# Editing a minibinder against a bacterial cupin domain-containing protein

The target is a bacterial cupin domain-containing protein: MKIIQWNGAEFSPKEVKINVLIDNEKGKEIQILLAKDSVMKEHKAPFAIHVQVLSGKIWFEVEKEKFELNALDMISLEANVAHSLGGLENSIIRLSLNKSDSVQRVNAVLKKP

The starting minibinder is: SLSREEKIELFLRESLEEYQKRFEDAREFAEFLNRHMGGSEEEKERRRQEILQEFANFFARNFQRDFRELLRALQ

This is the structural model for those sequences.
């Protein structure tokens, strides 16, 4: 059993801090401290992810669409989908990486005429 | 239509192409984390290798499962 404390984090002005809080065979739980006006430039994750705002407010951009996410909002992305985000307020973000992804390449090959 | 051998070759070729592309994405993600987490160059290298190994192991397990299923379907 492990209790994770997400609150009480200290932000550095205009900076992004990342802490991996859980790391096991099923995935990773990552705290992102996204200070107001800080930006995480476009990147991809090798696994499917959930990005949840625990506190604060952020913008999130994916496939040339920009969204505002408030506290408790979550966005789910498939592996390797490019995205960027930035703090509209000092924000605590939960990034969950999911290693239980299903690979269905067999069906594609079997369907070839 | 594709023969049994041609379907196997297609699966292997597409799996290799997917691995190469996704492995590069995992490397870039490791650099992204290293950029924001800091640490010594030794710690950054360890983190990079851990992330790359985690992806490689994940891909290998899924590849082995999928290849086995393909061979069963082609019996």
């Amino acid at each position: 059993m492990k209790i994770i404390q997400w609150n009480g984090a200290e932000f550095s002005p205009k900076e992004v801090k990342i802490n991996v809080l859980i790391d096991n065979e099923k995935g990773k739980e990552i705290q992102i401290l996204l200070a107001k006006d800080s930006v995480m430039k476009e990147h991809k994750a090798p696994f499917a992810i959930h990005v949840q705002v625990l506190s604060g407010k952020i913008w999130f951009e994916v496939e040339k669409e920009k969204f505002e996410l408030n506290a408790l909002d979550m966005i789910s992305l498939e592996a390797n989908v490019a995205h960027s985000l930035g703090g509209l307020e000092n924000s605590i973000i939960r990034l969950s990486l999911n290693k239980s992804d299903s690979v269905q390449r067999v069906n594609a090959v079997l369907k070839k005429p | 239509s594709l023969s049994r051998e041609e379907k196997i070759e297609l699966f292997l070729r597409e799996s290799l192409e997917e691995y190469q592309k996704r492995f590069e994405d995992a490397r870039e993600f490791a650099e992204f984390l290293n950029r924001h987490m800091g640490g010594s160059e030794e710690e950054k290298e360890r983190r990079r290798q851990e992330i790359l190994q985690e992806f490689a192991n994940f891909f290998a397990r899924n590849f082995q499962r999928d290849f086995r299923e393909l061979l069963r379907a082609l019996q």

Every structure and binding outcome here is a computer prediction, not a measurement.

## Helix 1 and the contacts around target R105 and L110

The first variant is F11->V/M37->V. On binder helix 1, F11 lies against target R105 and V109, and M37 against target I18 and V20. The variant scores far below the start, which remains the working design. No reliable bound arrangement emerges. Short, branched valine may lack the necessary reach, though either edit could be responsible.

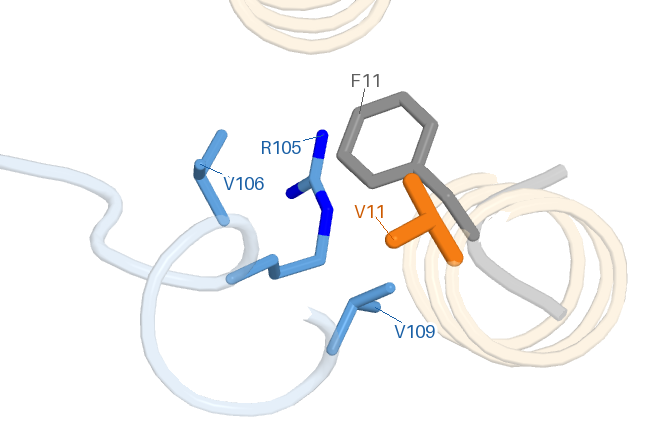
Binder F11->V laid onto the earlier pose, with the old side chain gray, the new one orange, and target R105, V106 and V109 blue. Throughout, dashed lines are the polar contacts of just the one model drawn; the description keeps to bonds found in a majority of the models.

F63->L/A73->M edits helix 2, where F63 grazes target R105 and A73 rests on target L110. The pair is predicted to be neutral and is not kept. Both new residues keep the same partners, so the extra length of methionine appears to add little.

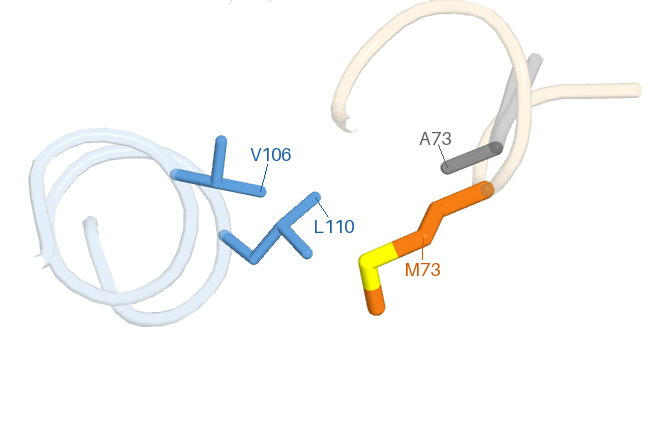
Binder A73->M beside target V106 and L110.

F11->D/F55->L replaces the rings that contact target R105 and V109 (from F11) and target F47 (from F55). The modelled interface deteriorates severely, leaving the binder's placement uncertain. A carboxylate is probably a poor partner for nonpolar target V109, but losing the aromatic contact with target F47 may also matter.

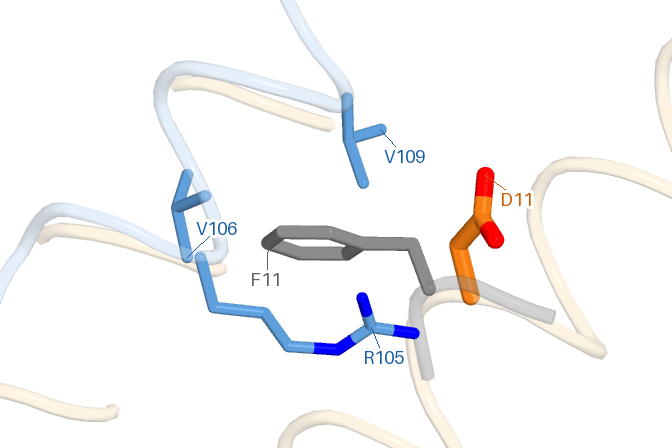
Binder F11->D with target R105, V106 and V109.

E18->Y replaces a glutamate that forms a salt bridge with target R105. This single edit is predicted to diminish binding greatly. No dependable complex is modelled; the likely cause is the lost charge pairing together with a bulky ring at a polar site.

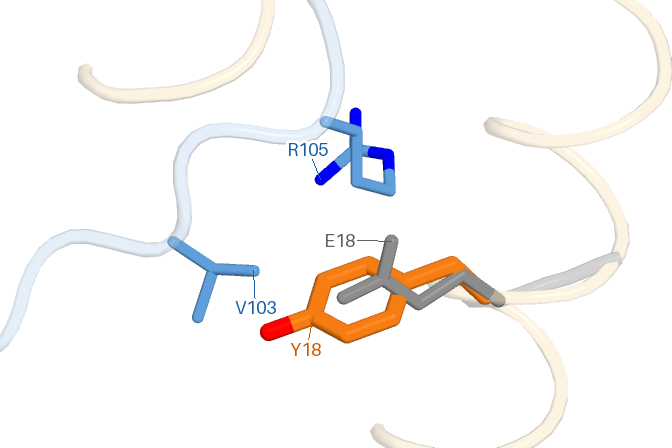
Binder E18->Y near target V103 and R105.

## The target's I18 strand and P46 loop

M37->A trims the methionine lying on target I18 and V20. The variant is expected to be a much weaker binder and cannot be placed with confidence. Alanine presumably falls short of this strand, which suggests that the position needs a longer side chain.

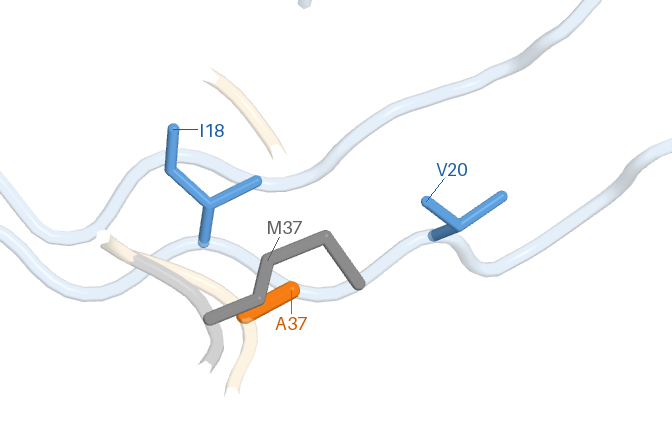
Binder M37->A opposite target I18 and V20.

In R27->I/H36->G, the arginine has no consistent target partner, while the histidine leans on target V16 and I18. The modelled interface improves, and this becomes the working design. Binder G36 makes a backbone-to-backbone hydrogen bond with target I18. Binder D25 also settles against target K44 and P46, and binder F32 reaches target L95. Removing the histidine side chain plausibly lets the main chains approach, although the two edits are not tested separately.

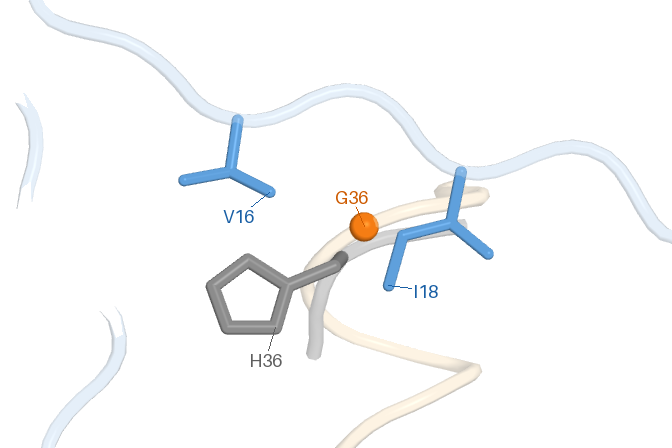
Binder H36->G alongside target V16 and I18.

L33->F/G36->L changes a leucine that only brushes target I18 and I30, along with the glycine bonded to target I18. It scores far below the working design. Both new side chains touch target I18, but the backbone hydrogen bond disappears, as does the contact of binder F29 with target L97. The added bulk may prop the helix away from the strand.

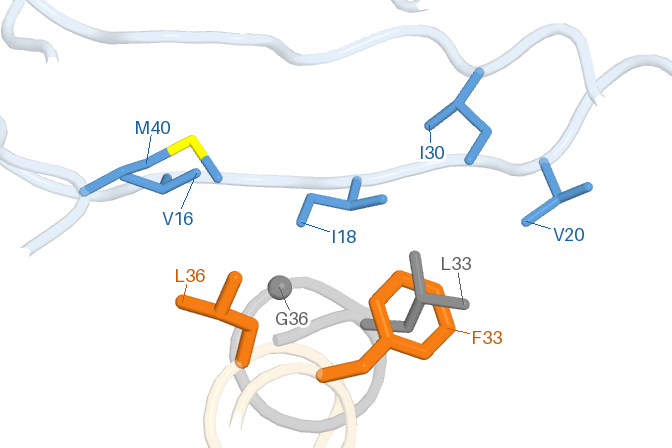
Binder L33->F/G36->L among target V16, I18, V20, I30 and M40.

R22->V/R65->L removes two arginines: R22 hydrogen-bonds to the backbone of target P46, and R65 pairs with the charge of target D101. The change is predicted to be strongly deleterious, with no trustworthy pose. Neither nonpolar replacement can make such bonds, a likely explanation, though their shares of the loss are unknown.

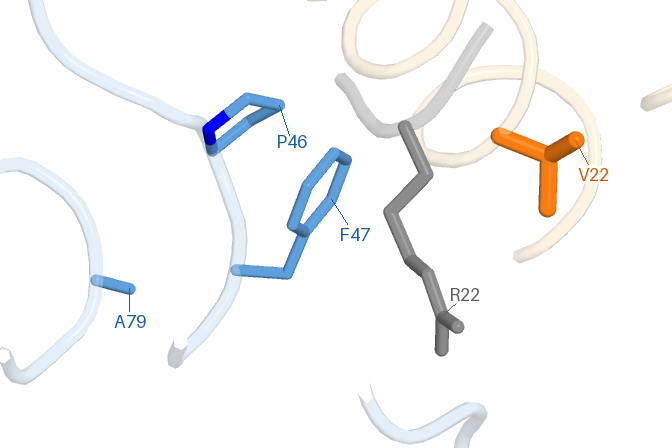
Binder R22->V near target P46, F47 and A79.

Next is F32->M/M37->Q. Binder F32 sits among target I18, M40, H43 and L95, and binder M37 covers target I18 and V20. The pair is predicted to boost binding and is carried forward. Binder M32 retains target M40 and H43, binder Q37 retains target I18, and binder L33 now presses against target I18 and I30. A flexible methionine may let its neighbours seat better, while glutamine probably preserves the reach that alanine and valine lack. Neither edit can be credited alone.

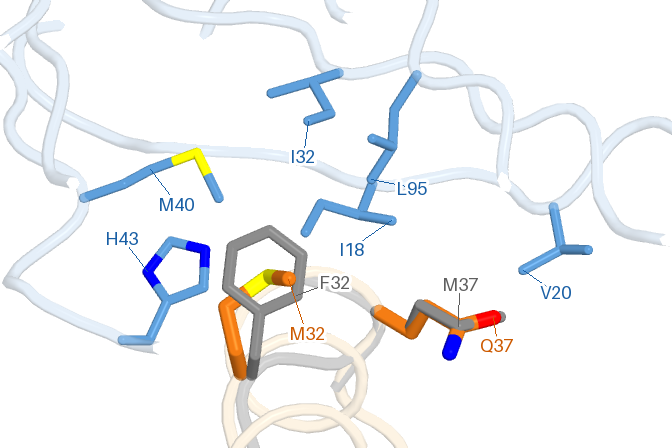
Binder F32->M/M37->Q with target I18, V20, M40, H43 and L95.

## Polar contacts around target K28, N80 and R105

E28->L/E54->R replaces two acids. Binder E28 touches target H43 and hydrogen-bonds to the target K44 backbone; binder E54 forms salt bridges with target K28 and K99, close to the like charge of target D23. The variant scores far below the working design and has no well-defined placement. Arginine is probably repelled by the lysines despite the nearby aspartate, and leucine cannot supply the side-chain hydrogen bond.

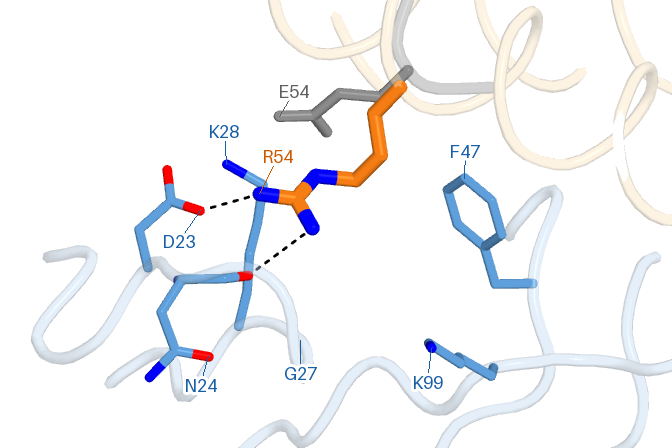
Binder E54->R near target D23, K28, F47 and K99.

D25->A shortens an aspartate that contacts target K44 and P46 and hydrogen-bonds to target N80. It scores about level with the working design and is not adopted. Alanine gives up target N80 but fits against target K44, A45 and P46, so close packing apparently offsets the lost bond.

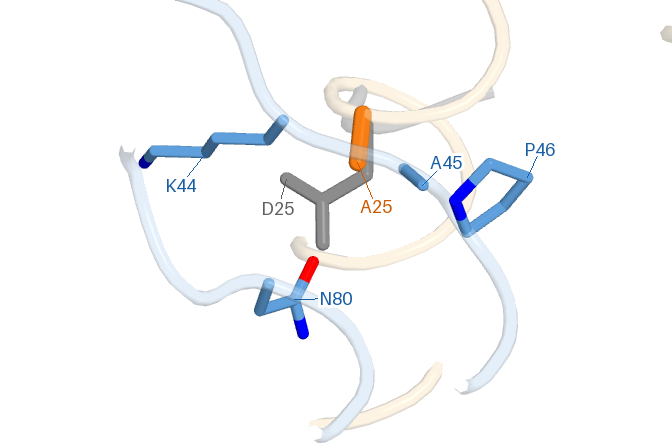
Binder D25->A with target K44, A45, P46 and N80.

K21->E reverses the charge of a residue that only skims target N80. Predicted binding is essentially unchanged, and the working design stands. The glutamate is just as peripheral, which probably explains the tolerance.

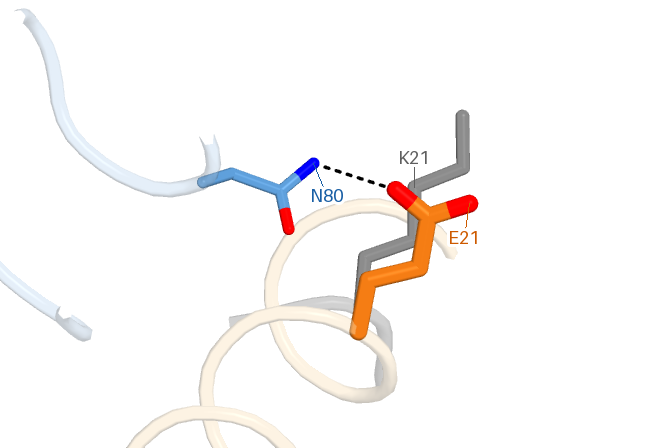
Binder K21->E beside target N80.

L2->Y/E18->K alters a loop leucine resting on target K112 and the glutamate that touches target V103 and pairs with target R105. The variant is expected to be a weaker binder. Tyrosine keeps the leucine's contact and adds a backbone hydrogen bond with target P113. Lysine, however, puts a positive charge beside target R105, which also loses its salt bridge to binder D66. That repulsion seems the likelier cause.

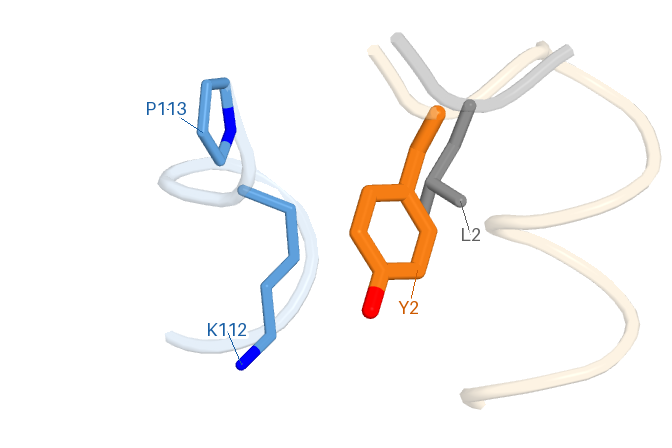
Binder L2->Y next to target K112 and P113.

In F29->W/G36->K, the phenylalanine is nestled among target A45, P46, L95 and L97, and the glycine bonds to the target I18 backbone. The modelled interface deteriorates sharply, and no credible pose remains. Tryptophan may overfill the hydrophobic site, lysine may obstruct the close backbone approach, or both.

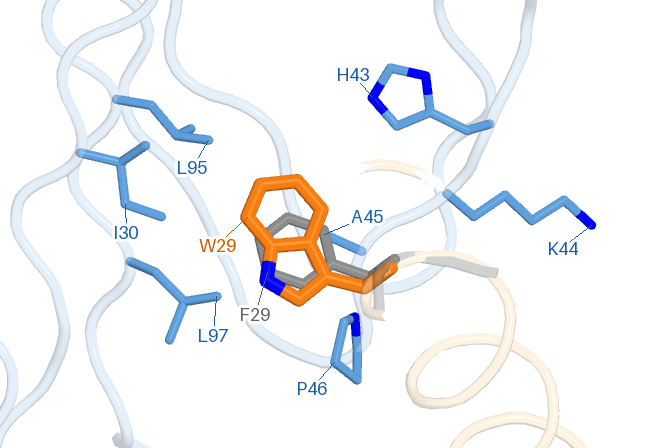
Binder F29->W laid onto the earlier pose, among target I30, A45, P46, L95 and L97.

E18->D/E54->H edits the acids paired with target R105 and with target K28 and K99, respectively. It is predicted to diminish binding substantially. Binder D18 keeps its salt bridge, but binder H54 finds no lasting partner, and binder D66 loses its pairing with target R105. Leaving the target lysines unpaired is a plausible cause, though the shorter acid may contribute.

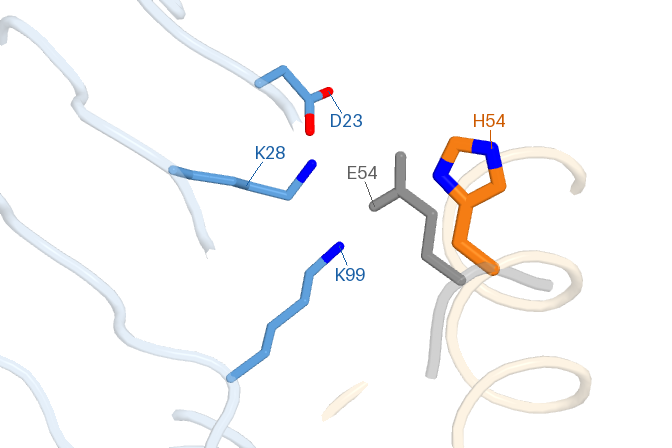
Binder E54->H with target D23, K28 and K99.

E17->Q/D25->E changes a glutamate with no regular target contact and the aspartate against target K44, P46 and N80. The variant scores far below the working design. Binder E25 keeps the same partners, binder Q17 still has none, and only the contact of binder F59 with target R105 is lost. The contacts do not explain so large a drop.

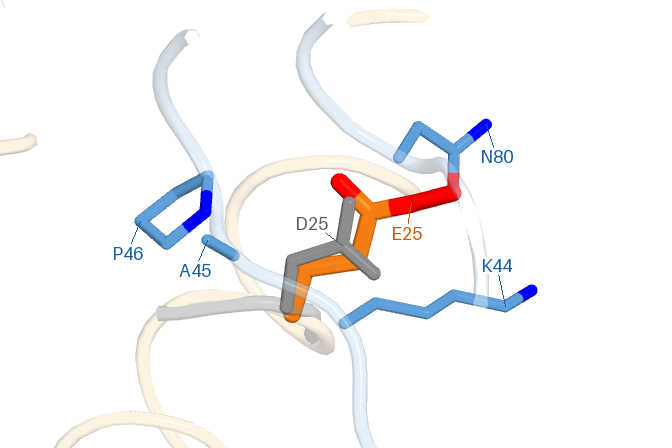
Binder D25->E with target K44, A45, P46 and N80.

## The target-facing side of helix 2

F58->A removes a ring lying across target F47, K99, S100 and D101. The edit is predicted to be beneficial and joins the working design. Alanine still touches target F47 and K99, while binder R22 gains packing with target P46 and binder I51 with target K28. The ring may have been crowding the target loop, keeping other residues from closing in.

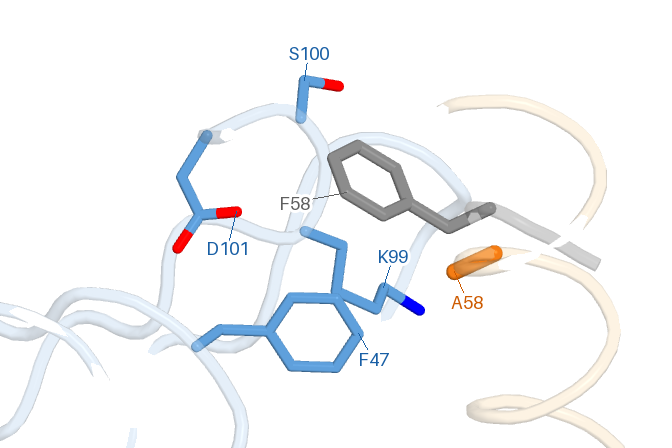
Binder F58->A facing target F47, K99, S100 and D101.

F11->I/E69->Y changes two residues touching target V106, with F11 also on target V109. The result is expected to be a far weaker binder. Isoleucine keeps those partners, and tyrosine adds target V103 and a hydrogen bond to target N107. Elsewhere, however, binder I51 loses target K28 and binder F55 loses target K99. The local gains may come at the cost of shifting helix 2, and either edit could be the cause.

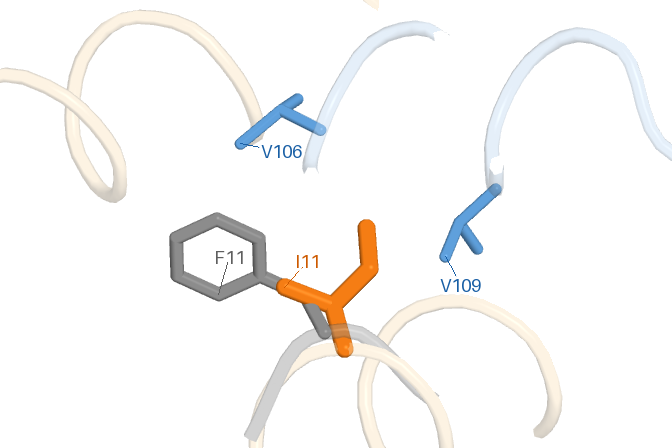
Binder F11->I against target V106 and V109.

D25->A/I51->F changes the aspartate on target K44, P46 and N80 and the isoleucine on target K28. The variant scores above the working design and replaces it. Binder A25 lies along target K44, A45 and P46, while binder F51 keeps target K28 and extends to target P46 and L97. Since D25->A alone is neutral in an earlier background, the ring's added hydrophobic contact is the likelier source of the gain, though the edits may cooperate.

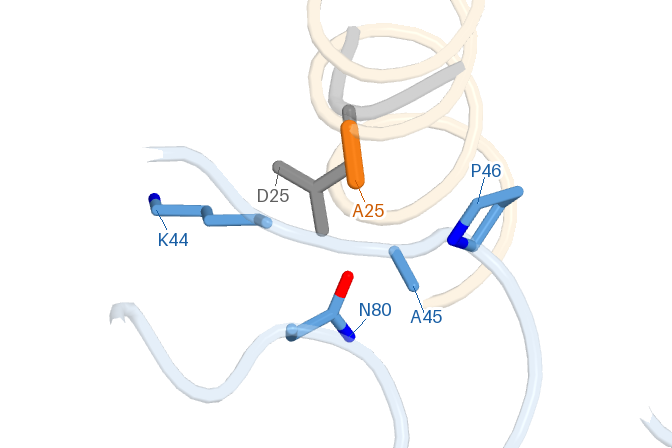
Binder D25->A near target K44, A45, P46 and N80.

## The whole interface

The best design overall carries D25->A/R27->I/F32->M/H36->G/M37->Q/I51->F/F58->A. It scores far above the start and has a confidently modelled interface.

Its sequence is: SLSREEKIELFLRESLEEYQKRFEAAIEFAEMLNRGQGGSEEEKERRRQEFLQEFANAFARNFQRDFRELLRALQ

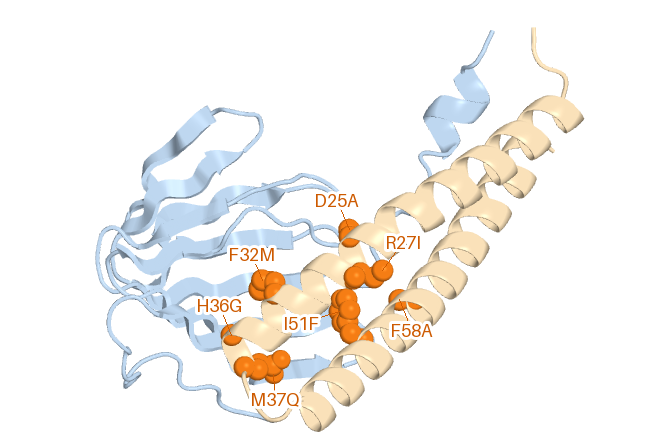
The final complex, with the target pale blue, the binder pale orange, and side chains that differ from the start as orange spheres.

The predictions favor a hydrophobic centre around target P46, F47 and L97, supplied by binder F29, F51 and F55. Small residues suit its borders: alanine is preferred to phenylalanine at binder position 58 and is sufficient at 25. Along the target I18 strand, they favor glycine at binder position 36 for a backbone hydrogen bond, a long side chain such as glutamine or methionine at 37, and methionine at 32 alongside that glutamine. Binder F11, L70 and L74 cover the target helix bearing V106, V109 and L110.

Among polar binder residues, the predictions favor keeping E54 by target K28 and K99, and R22 and R65 by the target's P46 and D101 loops. They also favor binder E18, although its partner in the final model is target N80 rather than R105.

The clearest things to avoid are tyrosine at binder position 18 and alanine at 37, each tested alone. Paired edits also argue, less directly, against replacing binder F11, placing positive charge at 18 or 54, and adding bulk at 25, 29, 33 or 36.